Side-chain recognition between a nanobody and a Campylobacter lipoprotein

The target, a putative periplasmic lipoprotein (DUF1425 domain) from Campylobacter: MKKLAMFLICAMLFGCAGNSDIVLGDNGYNSNLVSLEAIDRDIVQGINHRFNDLGLLEFQVILKSNSEMDVAYKVIWLDESGFELRNSIDESYKVLRLNANRQISINKLAQDKRAKSFKIYLTTKGL

The starting nanobody: QVQLQESGGGLVQSGGSLRLSCAASRNIFRSAVVGWYRQAPGNQRELVASIYSGGDTDYVDSVKGRFTISRDIAENTVYLQMNSLNPEDTAVYYCKGAWDYDNGVNYYWGKGTQVTVSS

Predicted structure:
Amino acid sequence: MKKLAMFLICAMLFGCAGNSDIVLGDNGYNSNLVSLEAIDRDIVQGINHRFNDLGLLEFQVILKSNSEMDVAYKVIWLDESGFELRNSIDESYKVLRLNANRQISINKLAQDKRAKSFKIYLTTKGL
Amino acid sequence: QVQLQESGGGLVQSGGSLRLSCAASRNIFRSAVVGWYRQAPGNQRELVASIYSGGDTDYVDSVKGRFTISRDIAENTVYLQMNSLNPEDTAVYYCKGAWDYDNGVNYYWGKGTQVTVSS
């Protein structure tokens, strides 16, 4: 029922028309920013992003799970042409504990002004 | 908590030089991004120079060639070398640290240091 209402809201506003590169997730976020492996799409509640006063890209991925679980995540920063920027801080997967029915966020800050977009990979595989 | 403390401000004649320091109470500058900002009376606080975690730097046009931002990770300090100062550089200078740590993204401001350039 909530998922149906979410789809209706999207259709009522602008019919999801306009940008063919945007695929909305269950909660209205741009799903091109997230890659999920062995994780229910419902766990991702939303994605926020902005450029801060240092001119750096920030983003926040909001997660909530019905059950207690660990999630591994990895961040890739992209330049304006879509090429991956190397970053020693975000080189490898990190593990985050989700507590049942508690909202938590992954907050990330680009280390380089060349970062104009991002991709985050979430997986439970290998945990 | 992390605290940032600026020092090195003061009164200097036009054409002179000053070196500002921003010291952190904990070792954060290996992975932090640091900006120097300034605020003249009646103006909004503006970014002047920044140094990124990889060591790259950026400057606003009005200070390019005159100001140099640098850091010493071992001393946990970021510097702003200010040369060829003119009266338009008079302001309170602030450092701001931003870093991405295991517990999320954090921001800290220093208390500011006054720079006054006399004609």

The site combines target strands, carrying N52, L56, E58 and N107 to L109, with loops carrying D53, L54, Q111 and K113. At the start, the nanobody's CDR3 lies against target N107 to L109 and reaches N52, D53 and E58. CDR1 and CDR2 meet target L56, with CDR2 extending to Q111 and K113, while framework residues cover target D53 and L54.

Numbering is sequential along each chain and follows no antibody scheme. Residues belong to the nanobody unless identified as the target's. Each mutant is compared with the baseline, the best design up to that point. All structures and outcomes here are computed predictions, and real binding may differ.

1. The mutant with G35S in CDR1 and D100E in CDR3 ranks lower, and the starting design remains the baseline. G35 only grazes target L54, but D100 lies against target K108 and L109, forming a salt bridge with the lysine and a hydrogen bond to the leucine's backbone. Glutamate keeps the charge with a longer reach, which may suit this arrangement poorly. The mutant's placement is too uncertain to read its contacts, however, and either mutation could be responsible.

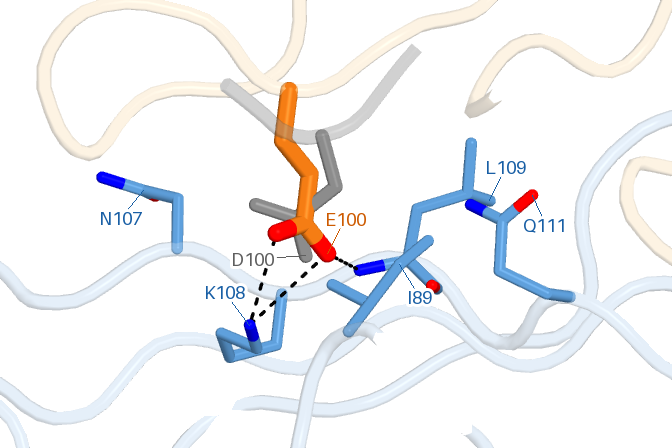
D100E beside target I89, N107, K108, L109 and Q111, with the old side chain in gray, the new in orange and target residues in blue, as in all close-ups. In every panel, a dashed line is a polar contact in that particular model; the text goes by what most predictions agree on, which may be fewer bonds.

2. W99L, in CDR3, ranks higher and becomes the baseline. The tryptophan makes only glancing contact with target L109, and the leucine has no consistent partner. The contacts do not explain the gain; perhaps the loop settles more easily without a large ring that does little at the interface.

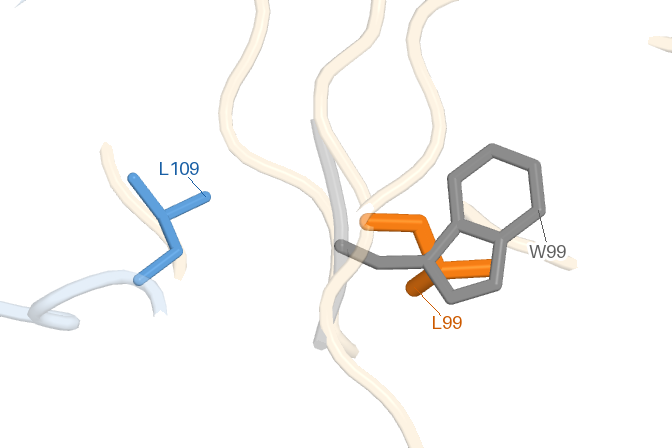
W99L with target L109.

3. Together, G54N in CDR2 and G104S in CDR3 rank much higher, and both are kept. N54 brushes target D112, where glycine had no regular contact, and position 104 remains at the fringe of target N107. Next door, N103 gains a backbone hydrogen bond to target N107. Replacing glycines may steady the loops and favor this bond, though the two effects cannot be separated.

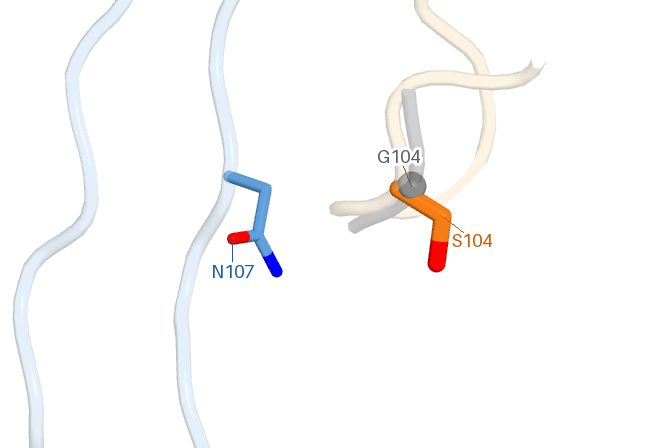
G104S with target N107.

4. A98P, in CDR3, ranks much lower and is discarded. Alanine lightly touches target L54 and L109, whereas proline keeps no lasting contact. CDR1 and CDR2 make new contacts around target Q111 and D112, but D100 no longer rests against target K108. Proline restricts the backbone and lacks an amide hydrogen, so it probably distorts the loop that presents D100.

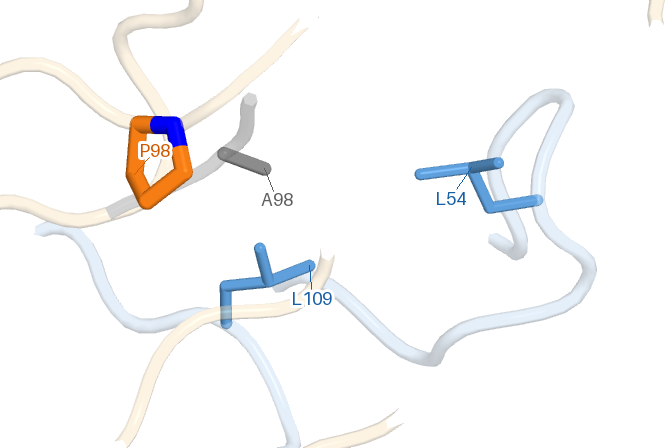
A98P with target L54 and L109.

5. With S50E and N54L in CDR2, the mutant ranks lower, and neither is kept. S50 just reaches target L54, while E50 forms a salt bridge with target K113. The leucine at 54 trades a marginal contact with target D112 for one with target S88, and framework Y37 loses its packing against target D53. A new salt bridge thus does not ensure a gain; crowding at 50 or an exposed leucine may offset it.

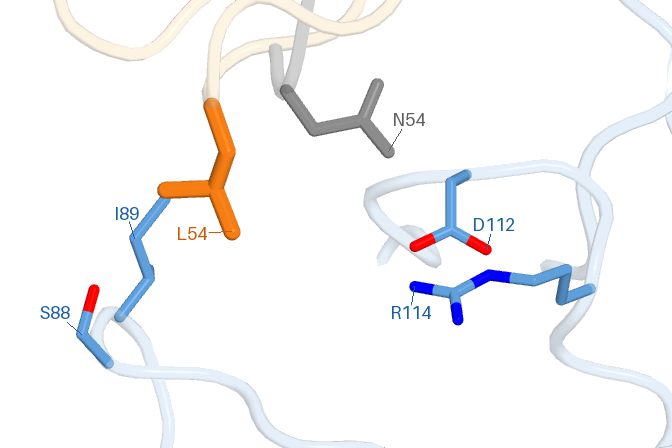
N54L with target S88, I89, D112 and R114.

6. The CDR1 pair F29S and S31F ranks higher and joins the baseline. Neither new side chain holds a contact with the target, and the faint ones from S31 to target I89 and Q111 disappear. Instead, A32 settles against target L109 and Q111, and Y107 against target N52, while S53 loses a hydrogen bond to target Q111. The benefit seems indirect, perhaps arising from a reshaped CDR1.

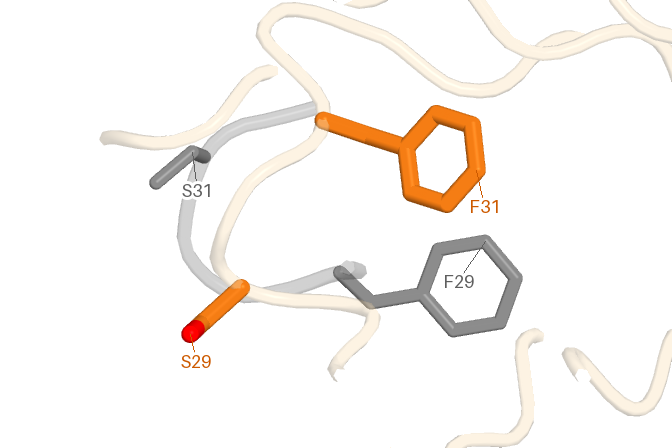
S31F and F29S, with the old nanobody laid onto the new pose and no target residue close enough to be drawn.

7. Combining S50A and S53T in CDR2 with N103R in CDR3 gives a mutant that ranks higher, and all three carry forward. Position 50 stays at the edge of target L54. T53 leans on target Q111, whose backbone the serine hydrogen-bonded. R103 gives up asparagine's hydrogen bond to target Y73 but spreads across target Y73, L96 and I106, preserving the backbone bonds to target N107. Arginine's long aliphatic stem plausibly suits this hydrophobic patch, although its share of the gain is unknown.

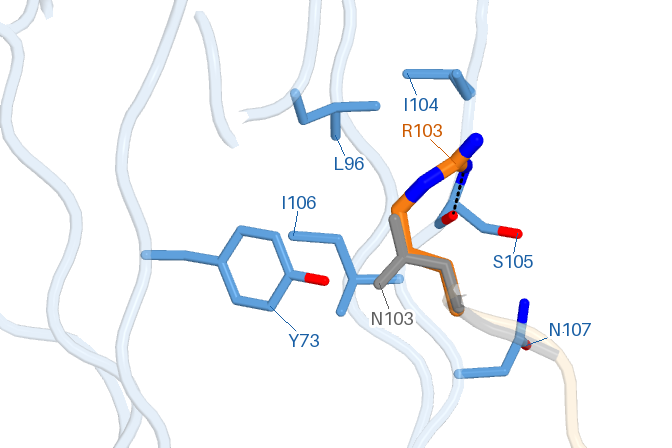
N103R with target Y73, L96 and I104 to N107.

8. Y52S with T57N, both in CDR2, ranks lower, leaving the baseline unchanged. Y52 lies against target L56 and K113 and hydrogen-bonds to the backbone of target L54; serine does none of this. Position 57 loses only a slight contact with target K113. L47 and T53 also come away from target L54 and Q111, respectively, though N54 gains target D112. Removal of the aromatic ring is the likelier cause.

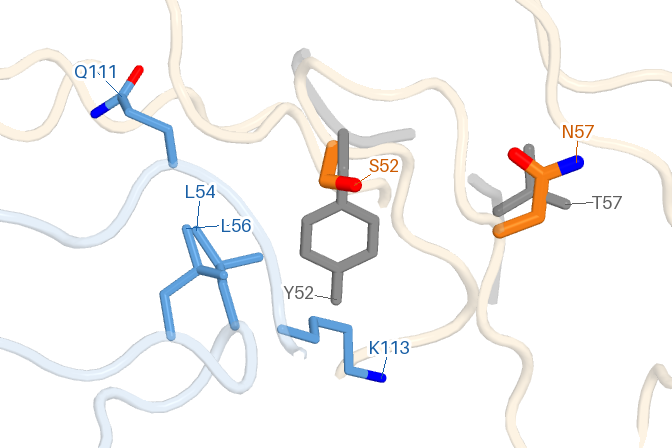
Y52S and T57N with target L54, L56, Q111 and K113.

9. A mutant carrying A32L, D58Y and R103N, one in each CDR, ranks far lower and is set aside. L32 adds target I89 to alanine's contacts, but Y58 cannot keep aspartate's salt bridge with target K113. N103 no longer lies against target Y73, and D100 loses its packing with target K108 and L109 and its hydrogen bond to the latter. The lost charge pair and loosened CDR3 may both contribute.

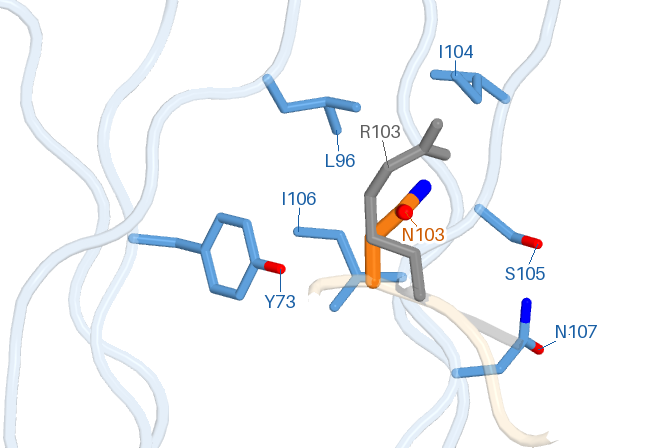
R103N with target Y73, L96 and I104 to N107.

10. On its own, D100T in CDR3 ranks lower and is not retained. The aspartate fits against target I89, K108 and L109, with its salt bridge and hydrogen bond; threonine only skims target I89, L109 and Q111. New backbone bonds form from D102 and S104, but A32 and T53 leave target Q111. The carboxylate appears worth keeping despite the like charge of nearby target D90.

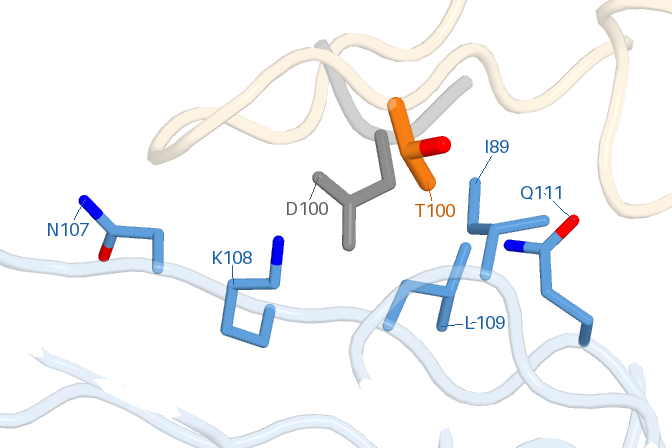
D100T with target I89, N107, K108, L109 and Q111.

11. The CDR3 mutations R103N, S104T and V105I together rank lower, so the baseline stands. N103 hydrogen-bonds to target Y73 but does not cover target L96. T104, like serine, scarcely meets target N107. I105 retains valine's contacts with target N107 to L109 and adds target E58. Reduced coverage at 103 or extra bulk along the strand could account for the decline, but the contacts do not decide it.

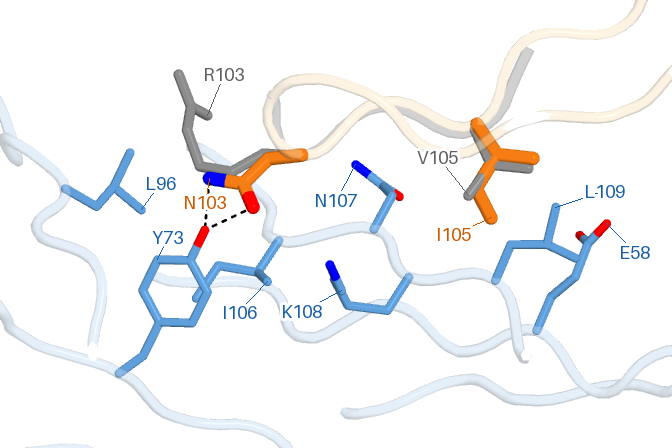
R103N and V105I with target E58, Y73, L96 and I106 to L109.

12. Much lower ranks the mutant with K96N, S104H and V105R in CDR3, and it is dropped. N96 forfeits lysine's salt bridge with target D53, while H104 remains peripheral to target N107. R105 gains a salt bridge with target E58, but approaches the positive target R50 and loses valine's contact with target K108. R103 also slips off target Y73. The new charge pair probably fails to repay the lost one and the repulsion.

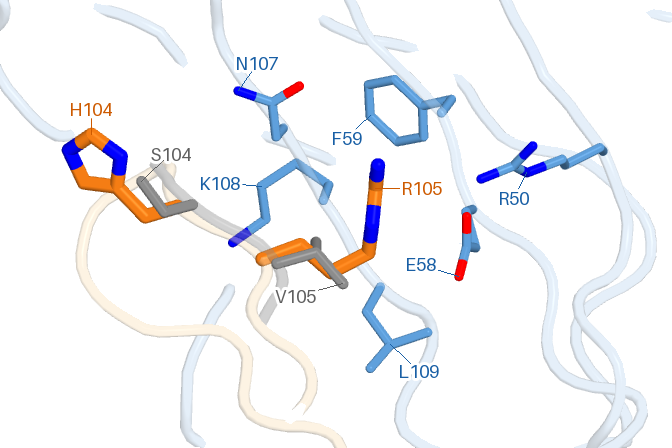
V105R and S104H with target R50, E58, F59, N107, K108 and L109.

13. Reverting A50S in CDR2 ranks about level with the baseline, which keeps its alanine. Both small side chains make only slight contact with target L54. This suggests that the gain of mutant 7 comes from T53, R103 or both.

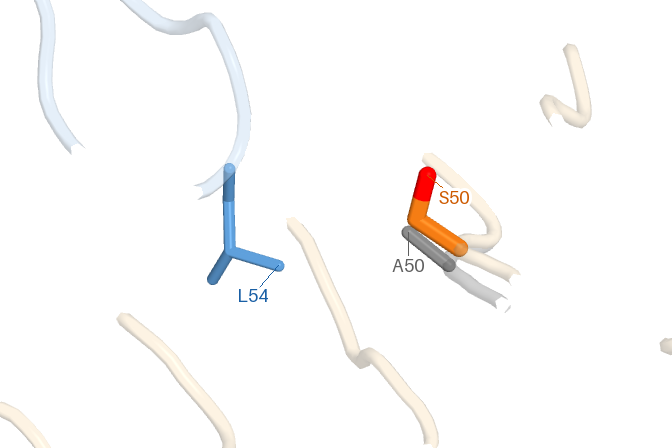
A50S with target L54.

14. Pairing D58Y in CDR2 with V105M in CDR3 ranks far lower, and neither is adopted. Y58 loses the salt bridge and all regular contact with target K113. M105 reaches target E58 at the expense of target K108, while R103 loses target Y73 and a backbone hydrogen bond to target N107. The fall shared with mutant 9 points toward D58Y, although methionine may also displace CDR3.

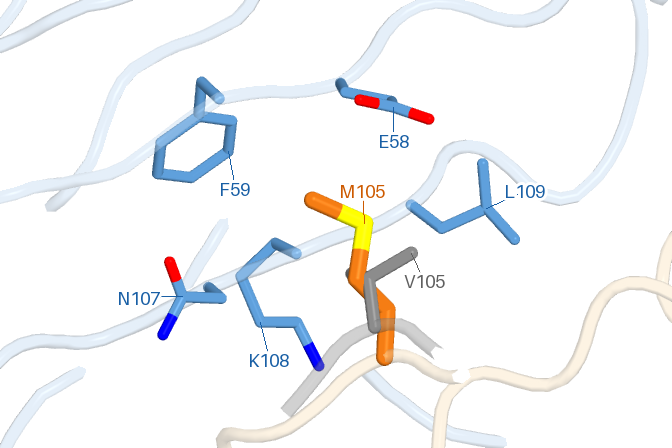
V105M with target E58, F59, N107, K108 and L109.

15. D100G and R103Y, both in CDR3, rank lower in combination and are rejected. Glycine has no side chain to pair with target K108 and retains only a trace of contact with target L109. Y103 covers target L96 and I106 and keeps the backbone bonds to target N107, but misses target Y73. Given mutant 10, losing the aspartate could be sufficient explanation.

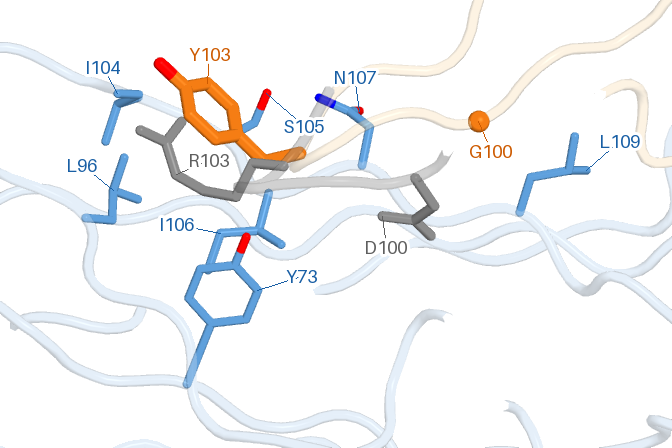
R103Y and D100G with target Y73, L96, I104 to N107 and L109.

16. With D100Y, R103V and S104W in CDR3, the design ranks much lower, and the baseline holds. Y100 lies against target I89 and Q111, hydrogen-bonding to the glutamine, but abandons target K108 and L109. V103 keeps target Y73 and I106 without reaching target L96, and W104 hardly engages target N107 for all its size. L47 and T53 lose their packing too, suggesting that the added bulk disturbs the wider fit.

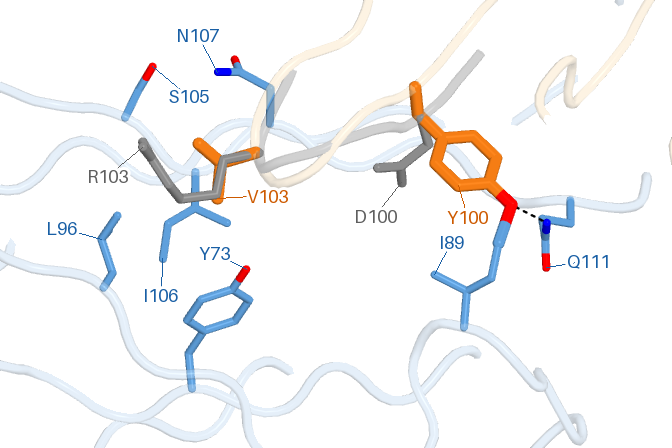
R103V and D100Y with target Y73, I89, L96, S105 to N107 and Q111.

17. The mutant with T53S in CDR2 and R103D in CDR3 ranks lower and is not taken forward. S53 exchanges packing against target Q111 for a hydrogen bond to its backbone. D103 hydrogen-bonds to target Y73 and forms salt bridges with target K94 and K108, yet it loses target L96 and sits near the negative target D90. D100 also eases off target L109. The added polar bonds seem not to compensate for the lost packing and the repulsion.

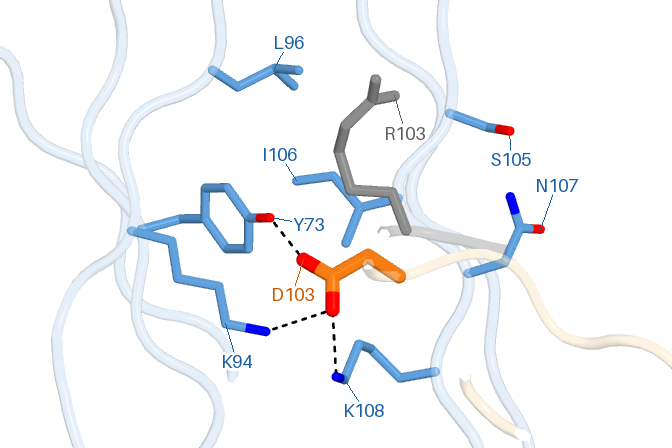
R103D with target Y73, K94, L96 and S105 to K108.

The best design overall is mutant 7, which carries F29S, S31F, S50A, S53T, G54N, W99L, N103R and G104S. It ranks far higher than the start, and its interface is predicted with confidence.

Its sequence: QVQLQESGGGLVQSGGSLRLSCAASRNISRFAVVGWYRQAPGNQRELVAAIYTNGDTDYVDSVKGRFTISRDIAENTVYLQMNSLNPEDTAVYYCKGALDYDRSVNYYWGKGTQVTVSS

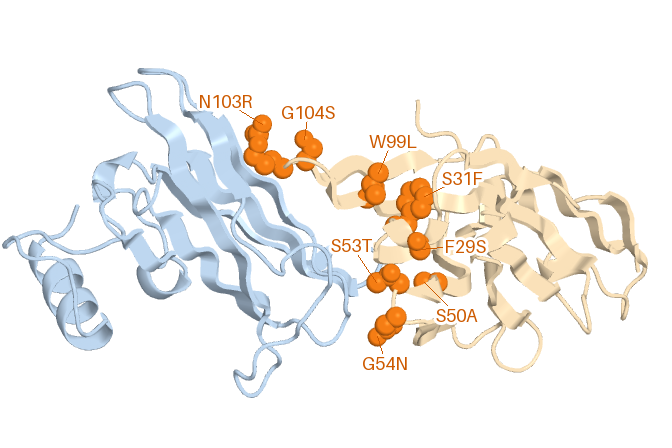
The whole final complex, with the target in pale blue, the nanobody in pale orange and side chains that differ from the start as orange spheres.

For this target, the predictions favor a CDR3 that hydrogen-bonds through its backbone to target N107, with a long side chain such as R103 across target Y73, L96 and I106 and a compact V105 against target N107 to L109. They favor complementary charges in D100 for target K108, D58 for target K113 and K96 for target D53. The evidence is most direct for D100, since the others change only alongside further mutations.

Around these, the favored design places an aromatic Y52 against target L56 and K113, and A32 and T53 against target Q111. V33, Y37 and L47 surround target L54, and Y107 hydrogen-bonds to target N52 and E58, although these four are never varied. Position 50 accepts alanine or serine, leucine is preferred to tryptophan at 99, and peripheral loop positions can help with little direct contact.

The predictions disfavor proline at 98, loss of the established salt bridges, and the combinations that enlarge 104 or 105. They also discourage adding charge pairs at the cost of packing, particularly where the new charge lands beside a like one, as at target R50 or D90.